# Tuning a helical minibinder against a bacterial MIP18 family-like protein

Target, a bacterial MIP18 family-like domain-containing protein: MYVATDTDVREALRHVVDPEIGVNIVDLGLVYRTEVEGARARIAMTMTSPACPLTDYLKELVREAIREQCPDVAEVDIANEWDPPWNPDMMSDEARRRLGEGDR

Starting binder, 83 residues: PSFPEYRRRYMREFGEYYRRSRRFVREFIENVEDEEKARRIVRRYGLGKEQFYSLVAVALARAETERQKRLIWKYLRKFGGEQ

Computed backbone of the complex, before any changes:
Amino acid sequence: MYVATDTDVREALRHVVDPEIGVNIVDLGLVYRTEVEGARARIAMTMTSPACPLTDYLKELVREAIREQCPDVAEVDIANEWDPPWNPDMMSDEARRRLGEGDR
Amino acid sequence: PSFPEYRRRYMREFGEYYRRSRRFVREFIENVEDEEKARRIVRRYGLGKEQFYSLVAVALARAETERQKRLIWKYLRKFGGEQ
Repeated sequence: MYVATDTDVREALRHVVDPEIGVNIVDLGLVYRTEVEGARARIAMTMTSPACPLTDYLKELVREAIREQCPDVAEVDIANEWDPPWNPDMMSDEARRRLGEGDR
Repeated sequence: PSFPEYRRRYMREFGEYYRRSRRFVREFIENVEDEEKARRIVRRYGLGKEQFYSLVAVALARAETERQKRLIWKYLRKFGGEQ
């Protein structure tokens, strides 16, 4: 019997794309932690701003991605975390490059 | 859930925030070639640091040219210290 790992859940979240920016939430740096214990996944994530009204939409996409990619996970607990506040340096190098950041 | 369906519910509850944010993003991109005007737009909208980062990231995604993106990255770093 295979049991999803923290990494498996984190990789599932790469399927969740921010509809305003067009980059997945892992590469945006919005996923602070993923923890899996048995059939329960706990996800700590933030938004680019506390005033961002897309929070519920993204949470629904997270649940769908885990359901599809990690079927052994029966419960998904998503916590909003605002500390530290998100900033663009939290994006992966790949995400910043896709958004036009020059190395020079 | 489909984004158009979610957006309709979202517009009922957050329409003014969404419209103001879209207006900022458009206005900021349109004036990116003039640093002082770009700075004044950020200040006129009264953006805090977190909202500035959020909306400028959207501007990066919407910018059409590499020059616009380079200028937006420059302003993100430069103006971010000013909010």

Binder helix 1 lies along target P53–Y57. Helix 3 meets target E20, I21, T48 and the W86–P88 stretch, while helix 4 reaches target P88 through E101. All structures here are computed, and binding effects are judged from those models rather than measured.

Each variant is built on and compared with the working design, meaning the best one so far. Mutations always refer to the binder.

## 1. V58I, A61M, E66D, K69V

This variant is predicted to weaken binding sharply. The model cannot place it reliably, so new contacts are unknown. Originally, binder A61 sits against target I21, V58 grazes E20 and I21, and E66 and K69 lie by target G100. Methionine may crowd I21, but any of the mutations could be responsible.

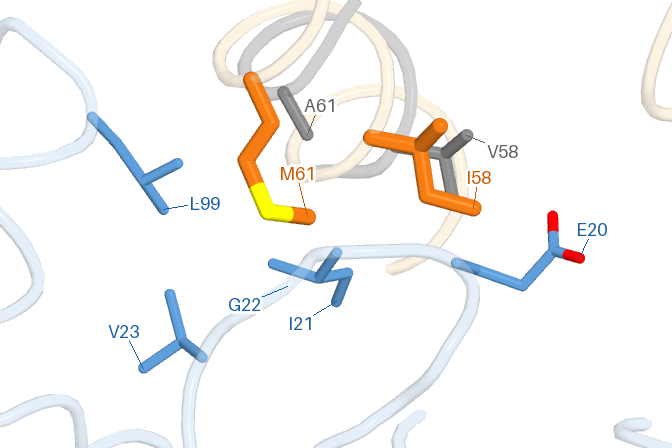
A61M and V58I overlaid on the earlier pose near target E20 and I21, with old side chains gray, new ones orange and target residues blue. Each close-up shows one of several predicted models, with close polar atoms joined by dashes; a bond that most other predictions lack is treated as absent in the text.

## 2. S2M, R9E, Y53E, K69N

Predicted binding is much weaker. Binder Y53 spans target W86, N87 and P88, whereas glutamate reaches only P88. Binder F3 and Y6 also lose target Y57. Replacing a ring with a charge on this largely nonpolar patch is a plausible cause, though it is not isolated.

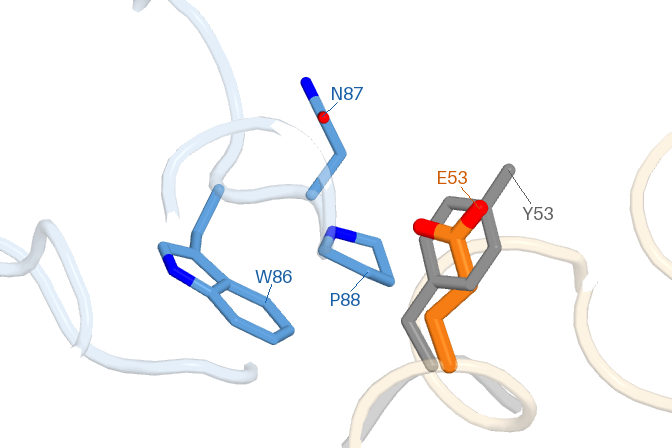
Y53E beside target W86, N87 and P88.

## 3. Y6I, A57G, E66K, R77H

Together these are predicted to weaken binding severely, leaving no trustworthy pose. Binder Y6 had contacted target D56 and Y57, and R77 had formed a salt bridge with target E101. Histidine is shorter and mostly neutral, and glycine tends to destabilize helices, so there are several suspects.

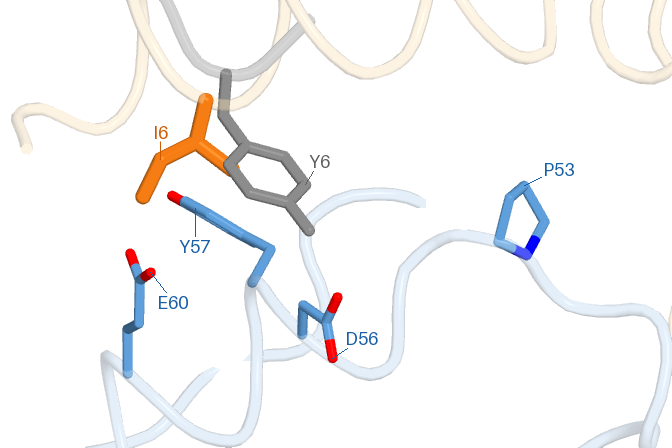
Y6I overlaid on the earlier pose near target D56 and Y57.

## 4. P1S, F3S, Y6L, E50R

Binding is predicted to stay about the same. Binder S3 gives up phenylalanine's contacts with target P19, L54 and Y57, while L6 keeps Y57. Binder R50 trades target P85 for P50 and W82, hydrogen bonding to the latter's backbone, and S1 bonds to the backbone of target H15. Gains may offset losses, and the variant is not kept.

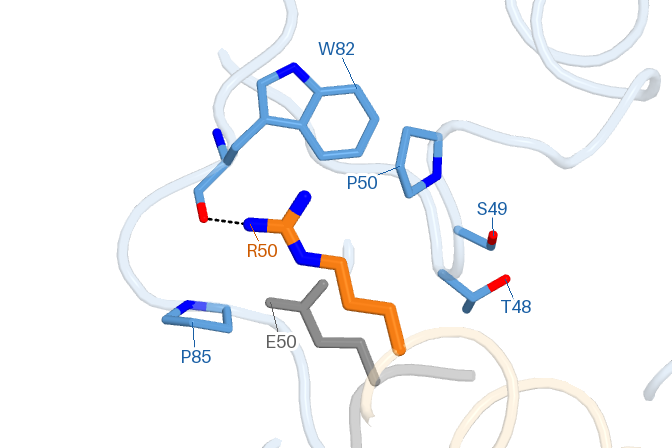
E50R near target P50, W82 and P85.

## 5. Q51V, Y53W, R62K, L76I

The predicted effect on binding is negligible. Binder W53 covers the same target W86–P88 patch as tyrosine, suggesting that either ring serves. Binder K62 loses arginine's salt bridge to target E20, and I76 only brushes target P88, without an evident net cost.

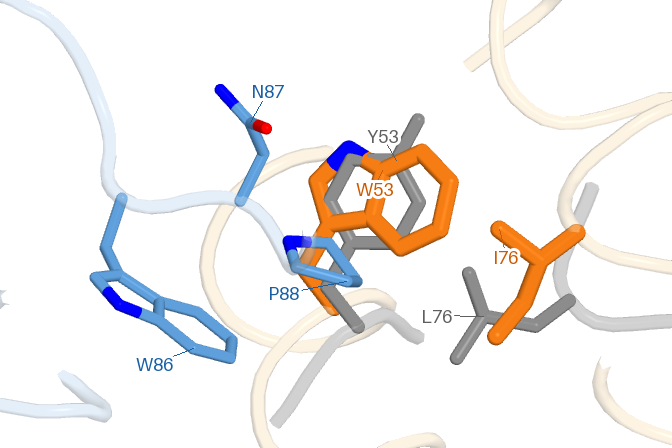
Y53W and L76I around target W86, N87 and P88.

## 6. W73H

This single mutation is predicted to weaken binding drastically, and no dependable pose emerges. The tryptophan, on helix 4, lies against target M91, R96, G100 and E101 and hydrogen bonds to the L99 backbone. Histidine can also donate a hydrogen bond, but its smaller, more polar ring probably cannot fill that space.

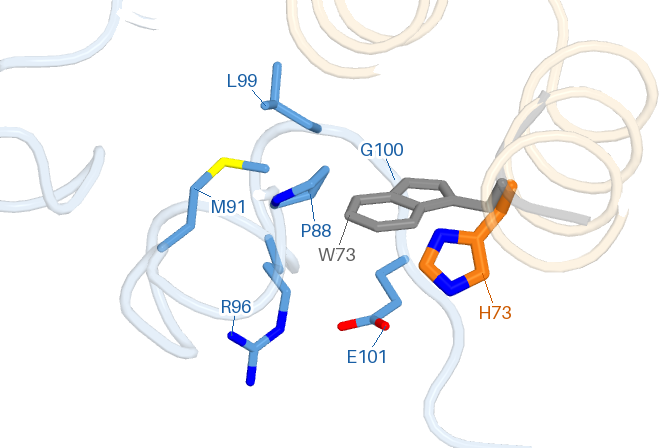
W73H overlaid on the earlier pose among target M91, R96 and L99.

## 7. S2I, Y6W, E50I, A61L

A large loss of binding is predicted, with the binder's placement uncertain. Binder Y6 had rested on target D56 and Y57, E50 on P85, and A61 on I21. As in variant 1, enlarging position 61 accompanies a steep drop, which hints at limited room without proving it.

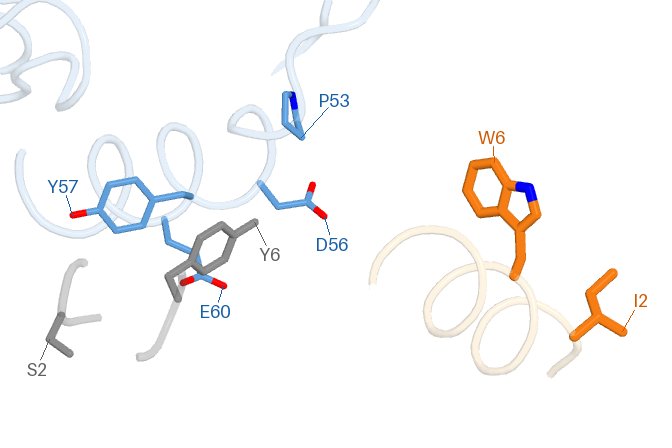
Y6W and S2I overlaid on the earlier pose near target D56 and Y57.

## 8. Y10F, Y17R, L60D, E66R

These mutations are predicted to weaken binding greatly. No reliable complex is available, but binder Y10 and Y17 previously lay against target P53 and A51, and L60 lightly touched target L99. Putting charges beside nonpolar residues, as Y17R and L60D would, may be the problem.

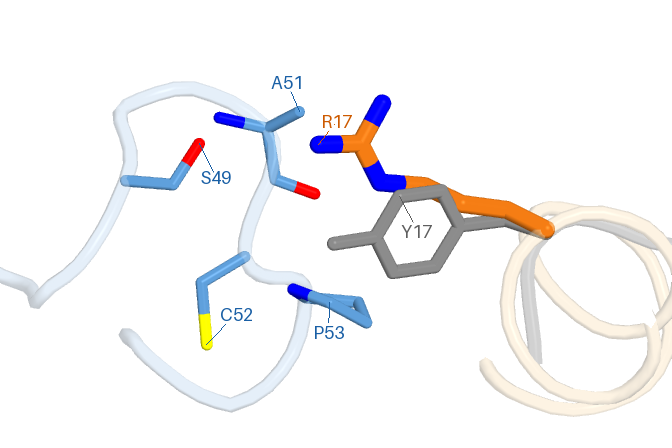
Y17R overlaid on the earlier pose near target A51, C52 and P53.

## 9. Y6R

Predicted binding is essentially unchanged. Arginine exchanges tyrosine's contacts with target D56 and Y57 for a salt bridge to target E60. Position 6 apparently does not require a ring when an acidic partner is within reach. The working design is still the starting sequence.

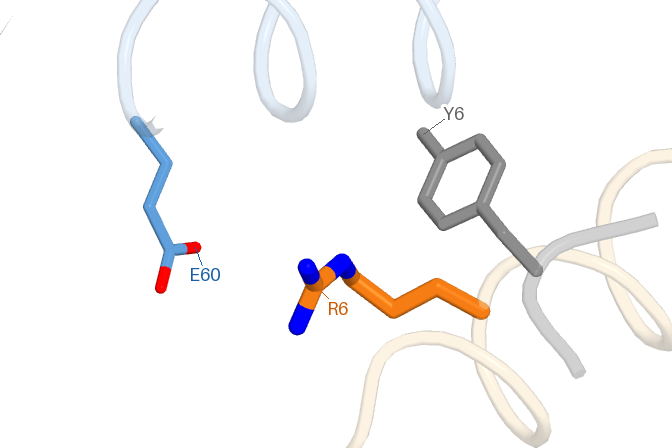
Y6R with target E60, the old binder overlaid on the new pose.

## 10. A57L

Leucine here is predicted to strengthen binding. The helix 3 alanine only skims target I21 and W86, whereas leucine settles against both and reaches M91. It likely fills a hydrophobic hollow that a methyl group leaves mostly empty. Binder contacts with target P85 and T48 fade, but this variant becomes the working design.

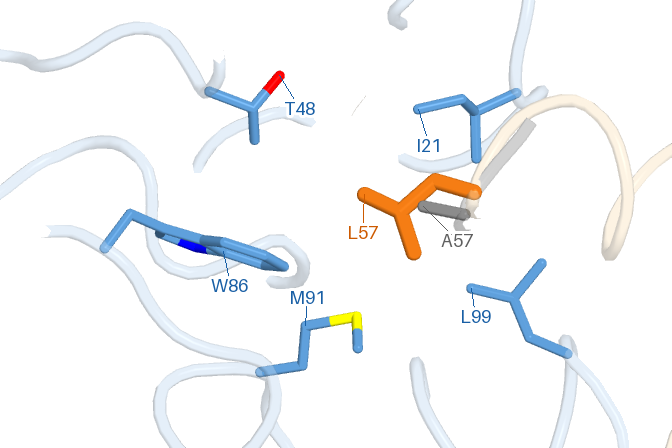
A57L among target I21, W86 and M91.

## 11. R7E

The charge reversal is predicted to leave binding much as it is. Neither side chain makes a lasting target contact from this helix 1 position, which probably explains the indifference. R7 stays.

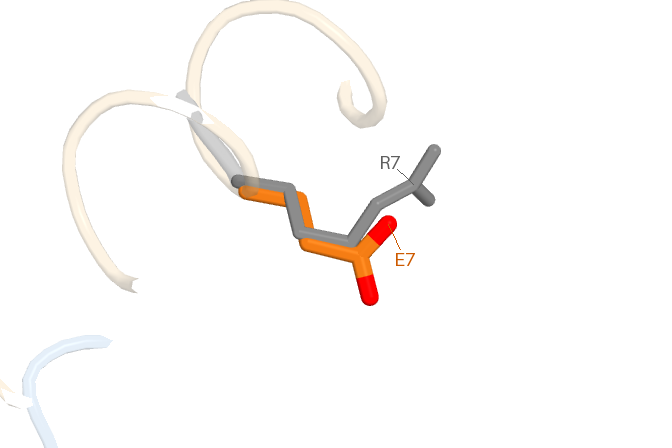
R7E, with no target residue close enough to draw.

## 12. W73K

Lysine is predicted to weaken binding dramatically, and the pose becomes unreliable. It has no ring to match tryptophan's contacts with target M91, R96 and E101, and its charge evidently does not compensate, despite E101 nearby. Together with W73H, this suggests a need for a broad aromatic surface.

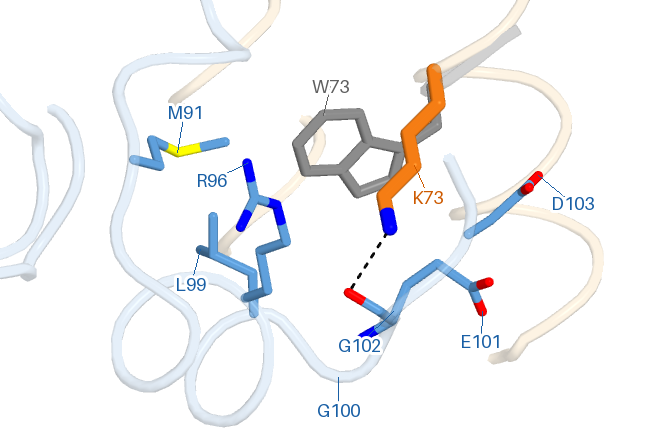
W73K near target M91, R96, L99 and E101.

## 13. L60F

The model predicts far weaker binding. Phenylalanine still contacts target L99, as leucine does in the working design. However, binder W73 loses its hydrogen bond to the L99 backbone, L57 loses target W86, and Y6 loses its bond to the target P53 backbone. The bulkier ring may push neighboring contacts out of register.

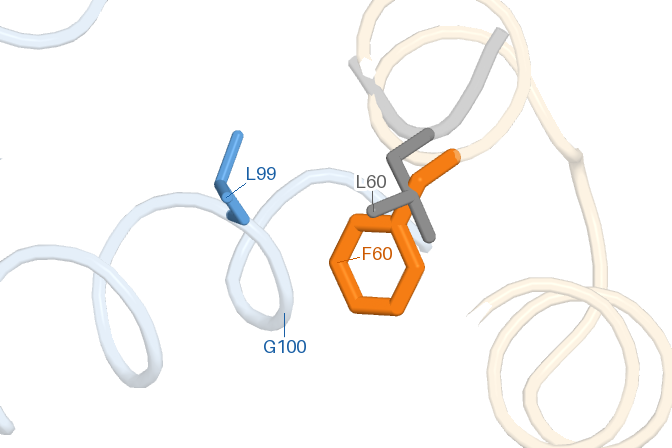
L60F beside target L99 and G100.

## 14. Q51K

Little change in binding is predicted. Binder Q51, on helix 3, has no persistent partner, while lysine reaches target P50. That added contact seems too peripheral to matter, and it is not carried forward.

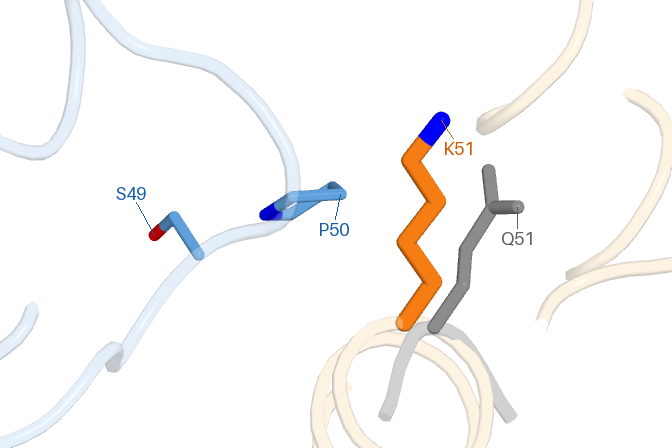
Q51K beside target S49 and P50.

## 15. P1G

Binding is predicted to hold roughly steady. Glycine drops proline's faint contact with target Y57, and binder F3 also lets go of that residue. As in variant 4, the binder's N-terminal tip looks forgiving.

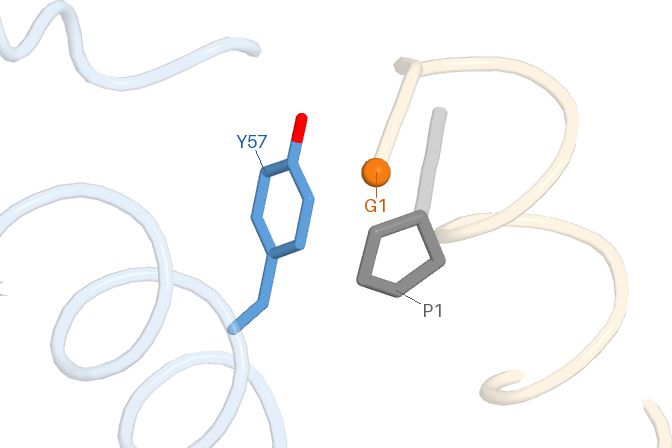
P1G near target Y57.

## 16. Y10H, L57I, L60F, K69N

This set is predicted to weaken binding substantially, with no credible pose. The mutations alter the binder residues facing target P53, the I21/W86/M91 hollow, L99 and G100. L60F is damaging alone and could suffice, so this says little about isoleucine at 57.

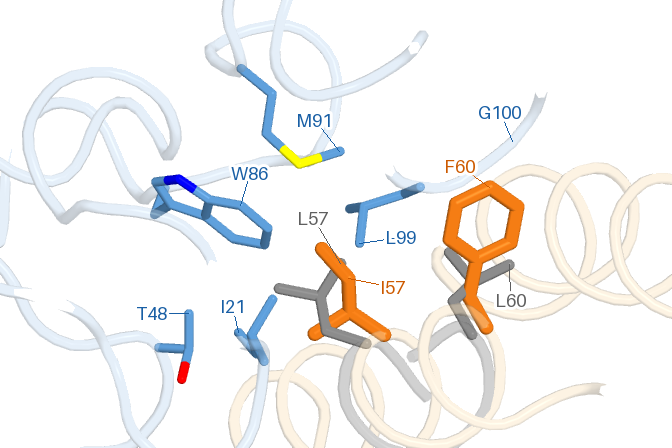
L57I and L60F overlaid on the earlier pose near target I21, W86, M91 and L99.

## 17. S2D, F3W, Y6F, L76N

Weaker binding is predicted. Binder W3 keeps target P19, L54 and Y57, but F6 lacks tyrosine's hydroxyl and loses both target L54 and the hydrogen bond to the P53 backbone. Binder N76 still meets target P88, now with a polar group against a nonpolar ring. Either change could contribute.

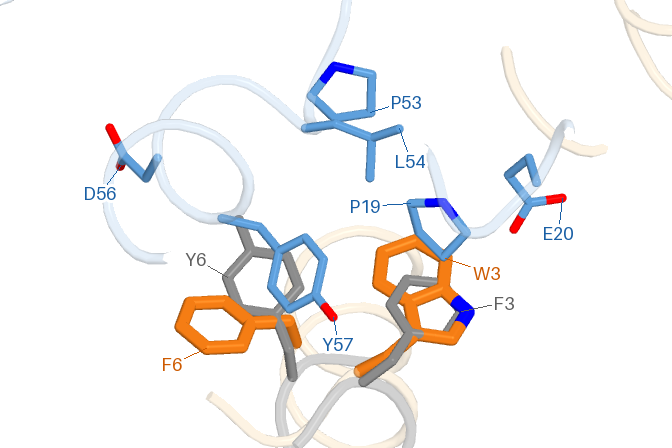
F3W and Y6F near target P19, P53, L54 and Y57.

## 18. E50N, E66R, K69R, G81E

This combination is predicted to strengthen binding. Binder E66 and K69 only graze the region around target G100, whereas R66 lies against target D103 and R69 forms a salt bridge with it. Binder N50 lightly touches target M47, T48 and W82, and E81 has no stable partner. Better charge matching around D103 is a reasonable explanation, although no mutation is isolated. All four are kept.

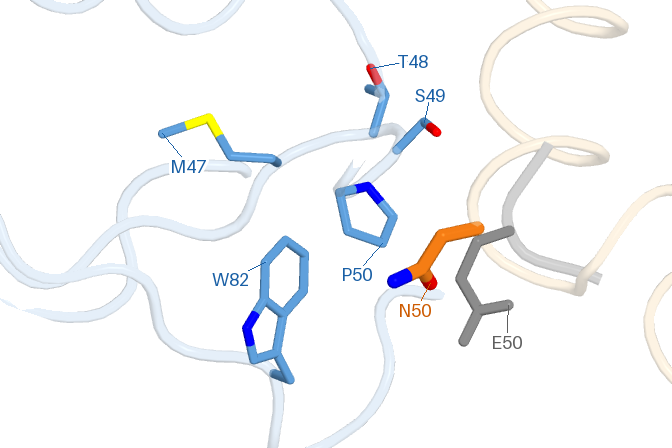
E50N near target M47, T48 and W82.

## The resulting design

Variant 18 is the best overall, carrying E50N, A57L, E66R, K69R and G81E. It has a confidently modelled interface and is predicted to bind far more strongly than the starting binder.

Final sequence: PSFPEYRRRYMREFGEYYRRSRRFVREFIENVEDEEKARRIVRRYGLGKNQFYSLVLVALARAETRRQRRLIWKYLRKFGEEQ

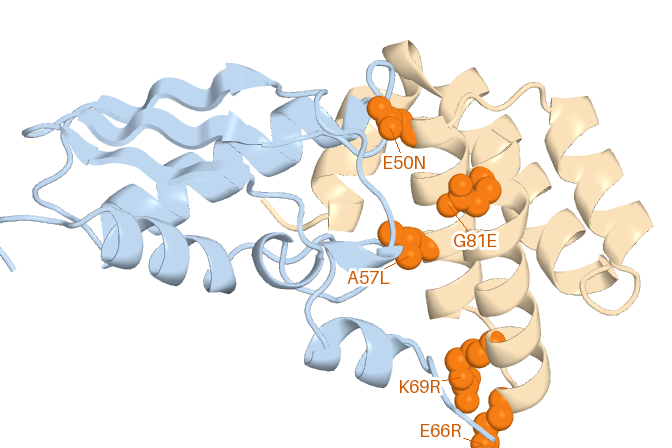
The final complex, with the target pale blue, the binder pale orange and side chains that differ from the start as orange spheres.

## What this target wants

The predictions favor a hydrophobic center with well-fitted side chains. The clearest evidence supports tryptophan at binder 73, against target M91, R96 and L99; leucine at 57, between target I21, W86 and M91; and leucine over phenylalanine at 60, beside target L99.

Combined variants give softer support for tyrosine or tryptophan at binder 53, over target W86–P88, and a small residue at 61, facing target I21. Binder Y6, Y10, F14 and Y17 surround target P53, though position 6 also accepts arginine.

Around the edge, the models favor positive side chains facing acidic ones. Binder R69 pairs with target D103, with R66 alongside, and R62 pairs with target E20, although that bridge looks dispensable. Binder R77 bridges target D89 and E101, despite sitting near the like charge of target R96.

The predictions argue against histidine or lysine at 73, a ring at 60 and, more tentatively, bulk at 61 or charges on the nonpolar patches. The substitutions tried alone at binder 1, 7 and 51 make little predicted difference.